Researcher: How does a nanobody grip a surface where small, nonpolar side chains lie among charges of both signs? That is the problem posed by this ketosteroid isomerase-like protein from Alphaproteobacteria.

Target: MTGKELAEAVFGRVDAMKPEAFAELLTEDGSFTFGNFPAAVGREAAAQAVSDFFAGIDGISHDIQDVWESGDTVIVKLGVTYDRKDGQSITLPCANIWTCRDGKIADYRIYMDVNPVFA

Starting nanobody: QVQLVESGGGLVQSGDSLRLSCTASGRNTNFSLMGWYRQAPGKRRELVADILRSGSAYYADSVKGRFTISRDNTKDTVYLQMNSLKPEDTAVYYCNAFDRSRKRDYWGKGTQVTVSS

A model of the two together, with the target as the first chain:
Amino acid sequence: MTGKELAEAVFGRVDAMKPEAFAELLTEDGSFTFGNFPAAVGREAAAQAVSDFFAGIDGISHDIQDVWESGDTVIVKLGVTYDRKDGQSITLPCANIWTCRDGKIADYRIYMDVNPVFA
Amino acid sequence: QVQLVESGGGLVQSGDSLRLSCTASGRNTNFSLMGWYRQAPGKRRELVADILRSGSAYYADSVKGRFTISRDNTKDTVYLQMNSLKPEDTAVYYCNAFDRSRKRDYWGKGTQVTVSS
């Protein structure tokens, strides 16, 4: 599975707002880190973190712009569109950096300024 | 007006095979993700397998190597080929489809699969 195929698998499930389906793409001990927030460790914690975020929005869509691979590392450049609770949508730049193990994501990191989603 | 219709459930013996199918329909739809969940009595609904329009498939560990998911994008139909069935596969199997055009997921009514020893 290429890094692009993995990104499509991840964001296809995130865009469907399926936290548990997303978490299955992590290793059992995988960590999920959004910006400066503490890491959520393990599939259950990652699914909960993603579910909590989804409660604050009405929809999400990822536009995969570029994917790079180096060894076990995948880097994804994204535009992410959020449907806000006030009925407006906003598209923000985002990067993901993943470390993979056994075809799953062991370390999932999101780099973006999410503040405009909730302003 | 999105409708999901499952078929193919039934009562079988351990080691047998079944094939489930589910057709999703609606106007101006884009079913980006289709899949199968199951729920046994007293248990939570769990993901069995799903598949993107691209053909990218995912399987729960408990079914990997025994079950195969596929889809026909021209008919918006998803299939689950279930081989080497075990009593622990006994559950109601639910079709799920996410419509990207409406940003909603939809569920079928479910089809019972019962595997006797």

Modeller: It needs close packing and well-placed countercharges. Initially, binder L33 and F98 rest against the target helix around A16, while binder D50, K103 and D105 pair with target R13, D83 and K18, respectively. Numbering is sequential, not by an antibody scheme. All structures and binding outcomes here are computed, not measured.

Researcher: Would L33->N + F98->Y help or hurt the interaction?

Modeller: Help, by prediction. In CDR1, N33 gives up packing on target R13 but hydrogen-bonds to the G12 backbone. In CDR3, Y98 still covers target D15 and A16 and adds a bond to the D15 backbone. Both plausibly satisfy exposed backbone groups, although binder D50 also switches from R13 to K18. This becomes the parent sequence.

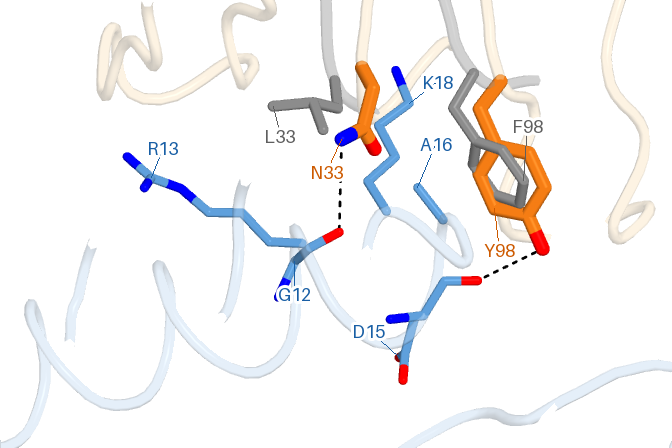
L33->N + F98->Y near target G12, D15 and A16, with old side chains gray, new ones orange and target residues blue. Here and below, any dashes link polar atoms that lie close in one sampled model; the discussion ignores those that don't recur across predictions.

Researcher: How does S56->E + R100->V change affinity?

Modeller: It probably lowers it sharply, and no reliable binding mode emerges. In the parent, CDR2's S56 hydrogen-bonds to target R13, while CDR3's R100 engages D15 and the H62 backbone. Valine can make neither of arginine's polar contacts, which may explain the loss.

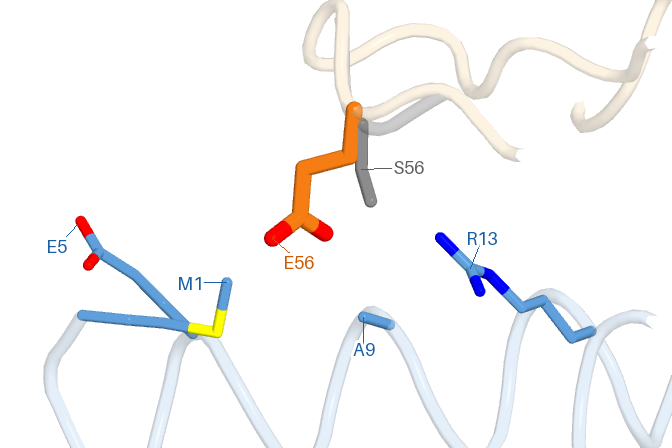
S56->E overlaid on the parent's pose, near target E5 and R13.

Researcher: What happens to binding with N96->P + Y98->I?

Modeller: It likely plummets, leaving no trustworthy pose. Binder N96 was hydrogen-bonded to target K18. Proline cannot replace that bond and may distort the base of CDR3, while isoleucine lacks Y98's ring and hydroxyl.

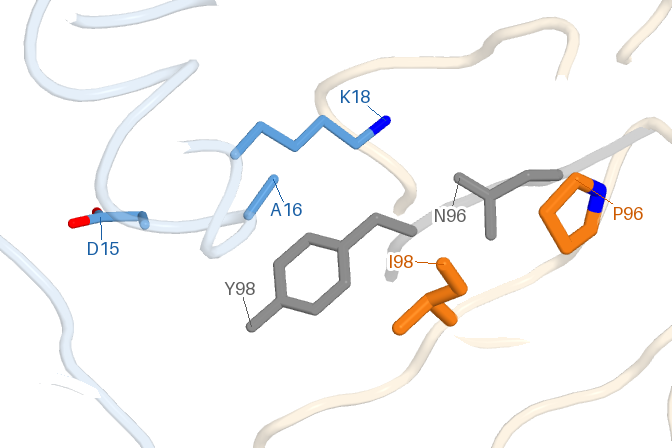
N96->P + Y98->I overlaid on the parent's pose, near target D15, A16 and K18.

Researcher: Say whether Y58->F + Y98->I hurts or helps.

Modeller: It hurts predicted binding badly, and the complex is uncertain. Phenylalanine retains the ring that CDR2's Y58 lays against target E20, A21 and E24. Suspicion falls on Y98->I, shared with the previous step, though it is not isolated.

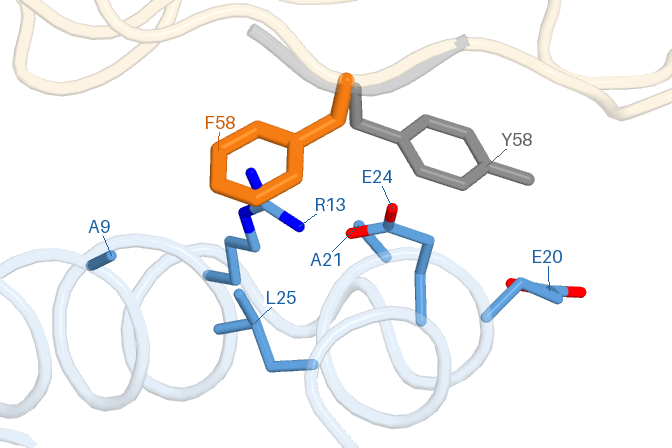
Y58->F overlaid on the parent's pose, near target E20, A21 and E24.

Researcher: Your verdict on Y58->F + K103->R?

Modeller: A predicted help. The binder shifts, moving ring 58 onto target M1, A9 and L25, a greasy patch that should suit phenylalanine. R103 keeps the salt bridge to D83 and now lies against S61. Binder D50 regains R13, while N33 loses its backbone bond. The mutations share the credit, and this is the new parent sequence.

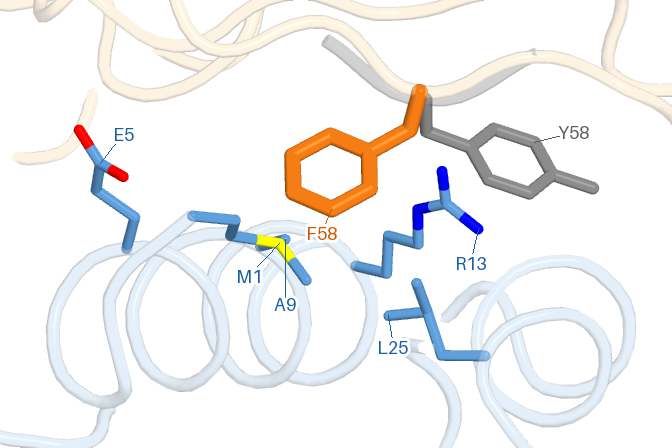
Y58->F near target M1, A9 and L25, with the old binder overlaid on the new pose.

Researcher: Is Y98->H + R103->Y predicted to improve on the parent sequence?

Modeller: No, it is a large step backward, without a dependable pose. Histidine may be too short to reproduce Y98's bond to the target D15 backbone, and tyrosine offers D83 no positive charge.

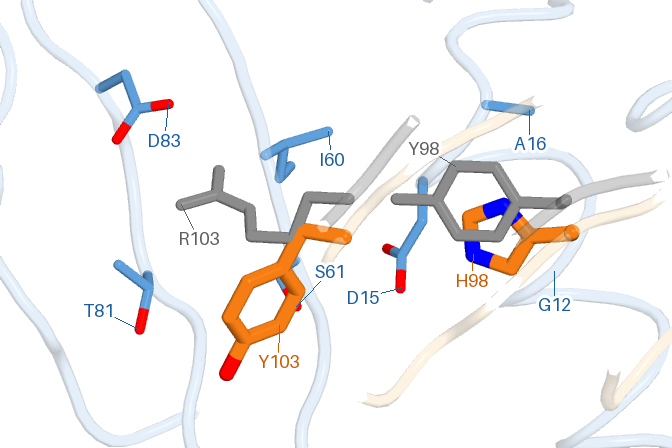
Y98->H + R103->Y near target D15, A16, S61 and D83.

Researcher: Would L52->K + R103->Y help or hurt?

Modeller: Hurt, severely, in the prediction, which cannot place the binder confidently. CDR2's L52 sat against target E5 and E8, so lysine looks complementary. Any such benefit apparently fails to offset losing leucine's packing and the bridge to D83.

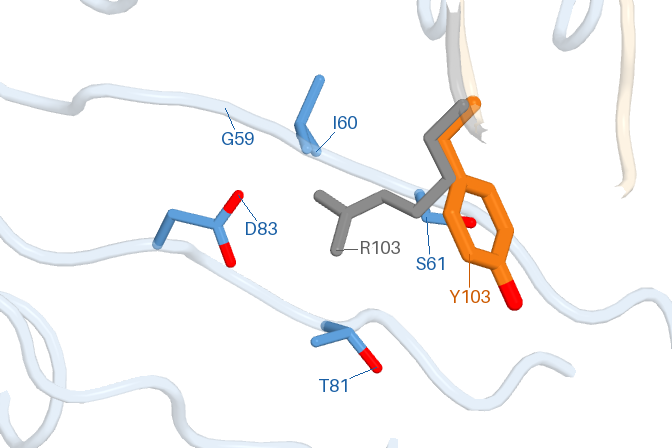
R103->Y overlaid on the parent's pose, near target S61 and D83.

Researcher: How does D50->W + L52->M change affinity?

Modeller: It probably falls steeply, with no credible complex. Methionine might mimic leucine against target E5 and E8, but tryptophan puts a bulky neutral ring where CDR2's D50 paired with R13, making it the likelier cause.

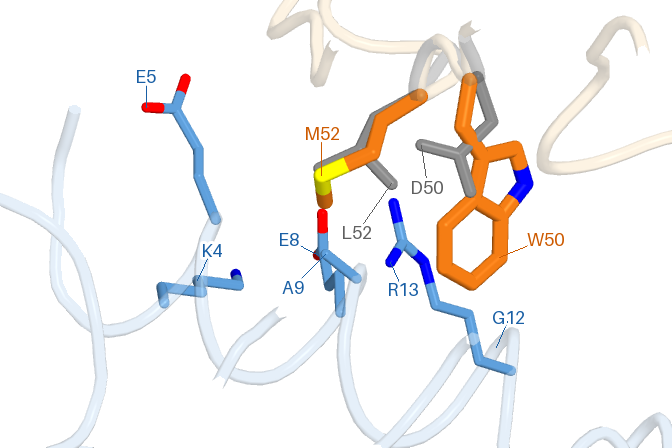
D50->W + L52->M overlaid on the parent's pose, near target E5, E8 and R13.

Researcher: What happens with S54->Q + D105->L?

Modeller: Binding likely drops a long way, and the pose is unresolved. Binder S54 only grazed target E5, whereas D105 formed a salt bridge with K18. Lost charge or added bulk could be responsible.

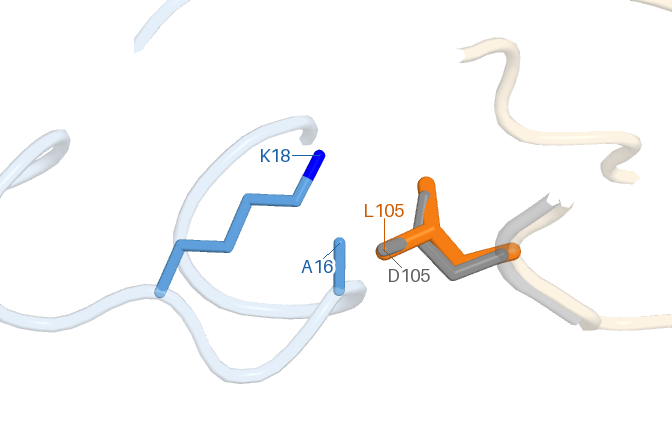
D105->L overlaid on the parent's pose, near target A16 and K18.

Researcher: Does D50->Q + Y98->I hurt or help?

Modeller: It is predicted to hurt greatly, giving no convincing arrangement. Glutamine cannot form a salt bridge with target R13, and isoleucine again removes the tyrosine over D15 and A16.

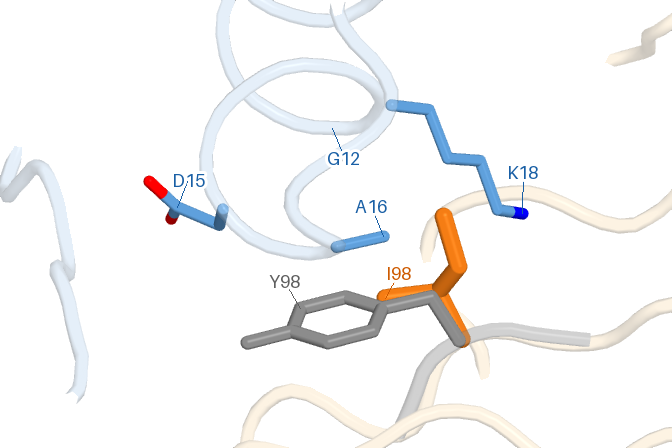
Y98->I overlaid on the parent's pose, near target D15 and A16.

Researcher: Is S54->F + R103->H a help or a hindrance?

Modeller: A major predicted hindrance, with the docking left in doubt. Histidine is short and mostly neutral, a poor substitute for arginine opposite target D83. Phenylalanine might also crowd E5, which serine just brushed.

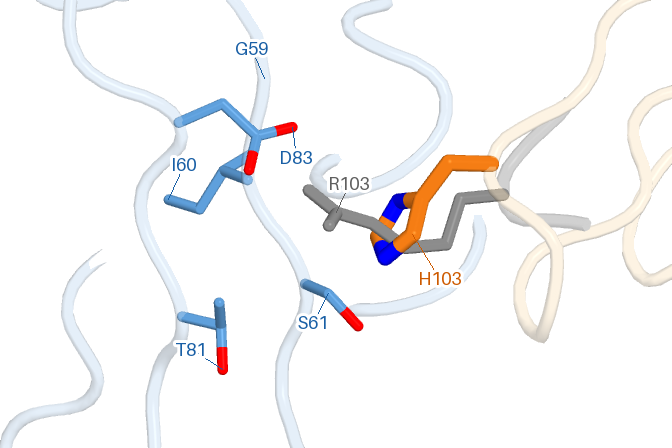
R103->H near target S61 and D83.

Researcher: Is Y98->E + D105->A expected to be an improvement?

Modeller: No, it is far worse, and no pose is persuasive. Glutamate replaces the ring beside target D15 with a like charge, which may repel, while alanine abandons the bridge to K18.

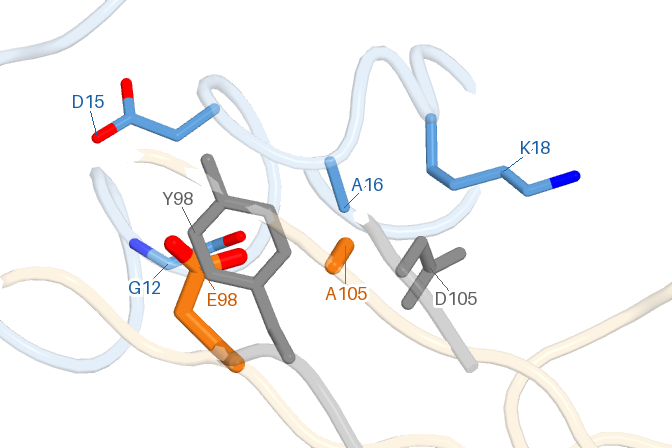
Y98->E + D105->A near target D15, A16 and K18.

Researcher: Would N33->K + L52->G help or hurt?

Modeller: Hurt, heavily, according to the prediction, and the binder sits differently. N33 was against target G12, but lysine finds no stable partner. Position 52 leaves E5 and E8 and merely skims target D58. Losing both close fits plausibly dislodges the binder.

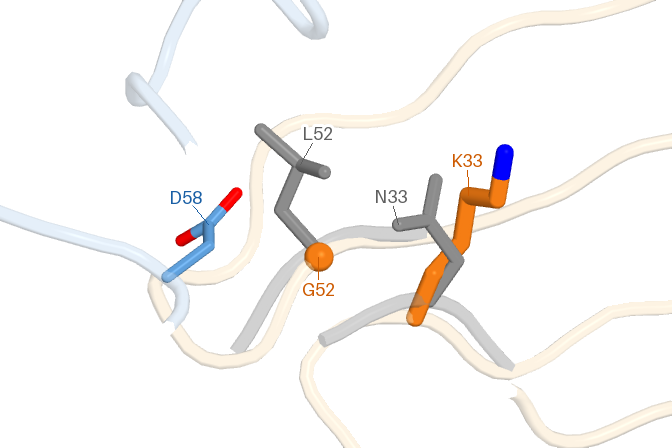
N33->K + L52->G with target D58, the old binder overlaid on the new pose.

Researcher: How does L52->I + S56->D change affinity?

Modeller: It probably leaves it about unchanged. The pose shifts, taking position 52 from target E5 and E8 to A9 and R13. Position 56 trades a hydrogen bond with E5 for salt bridges with R13 and K104, but binder F58 loses M1 and A9. Gains and losses seem to cancel, so the parent sequence stays.

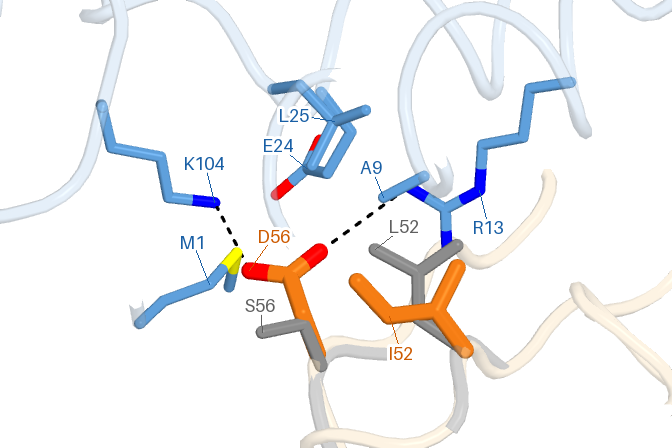
L52->I + S56->D near target A9, R13 and K104, with the old binder overlaid on the new pose.

Researcher: What happens with F58->V + D105->A?

Modeller: Binding likely stays put. In a shifted pose, V58 keeps target L25 and swaps M1 and A9 for R13, A21 and E24. A105 loses K18, while binder N33 recovers its bond to the G12 backbone. The D105 bridge thus looks dispensable, at least here. Neither mutation is kept.

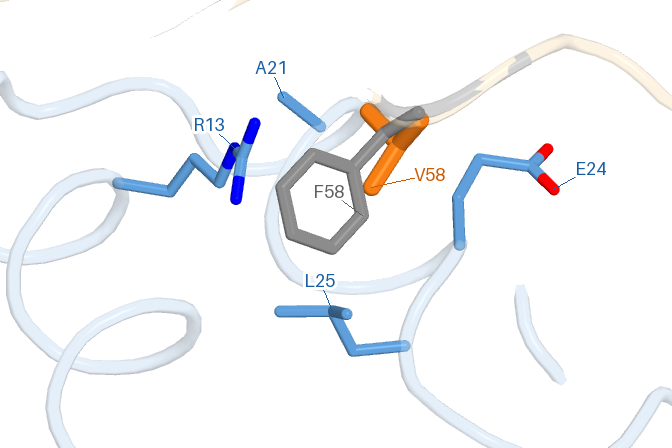
F58->V near target R13, A21, E24 and L25, with the old binder overlaid on the new pose.

Researcher: Say whether D50->E + S56->T hurts or helps.

Modeller: It helps predicted binding. The longer E50 keeps the salt bridge to target R13 and also packs against it. T56 retains serine's contact and hydrogen bond with E5 and adds M1, presumably through its extra methyl. Both preserve their chemistry while filling space, and they are carried forward together.

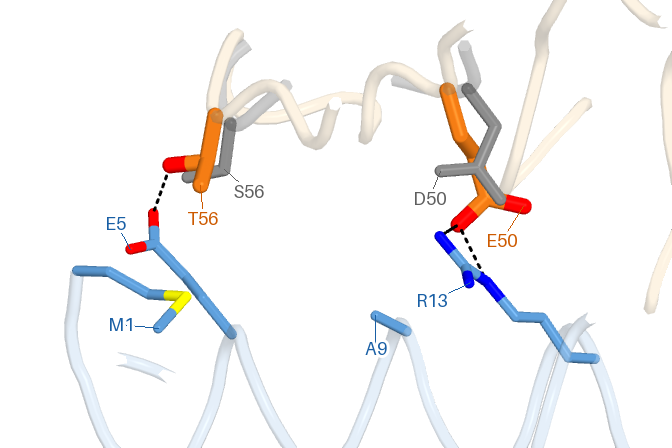
D50->E + S56->T near target M1, E5 and R13.

Researcher: Which design is best overall?

Modeller: That one, combining L33->N, D50->E, S56->T, Y58->F, F98->Y and K103->R. It is predicted to bind far better than the start, with a confidently modelled interface.

Final nanobody: QVQLVESGGGLVQSGDSLRLSCTASGRNTNFSNMGWYRQAPGKRRELVAEILRSGTAFYADSVKGRFTISRDNTKDTVYLQMNSLKPEDTAVYYCNAYDRSRRRDYWGKGTQVTVSS

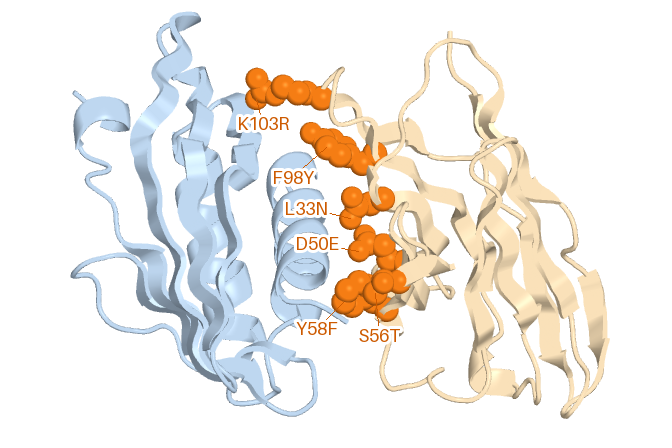
The final complex, with the target pale blue, the binder pale orange and mutated side chains as orange spheres.

Researcher: What does this target want from a binder?

Modeller: The predictions favor a CDR2 fitted closely to the first helix: an acid at 50 for target R13, an aliphatic residue at 52, small hydroxyl side chains at 54 and 56 for E5, and a hydrophobe at 58 for the L25 patch. In CDR3, they favor tyrosine at 98 over target D15 and A16, with arginines at 100 and 103 for D15 and D83. Target K18 is held by binder N96, framework Y37 and W107, and the less essential D105, while framework D61 pairs with target R43 and K104.

Avoid removing the charges at 50, 100 or 103, replacing tyrosine 98 with isoleucine, histidine or glutamate, or enlarging 54. Every step changes two residues, so these remain inferences about individual positions.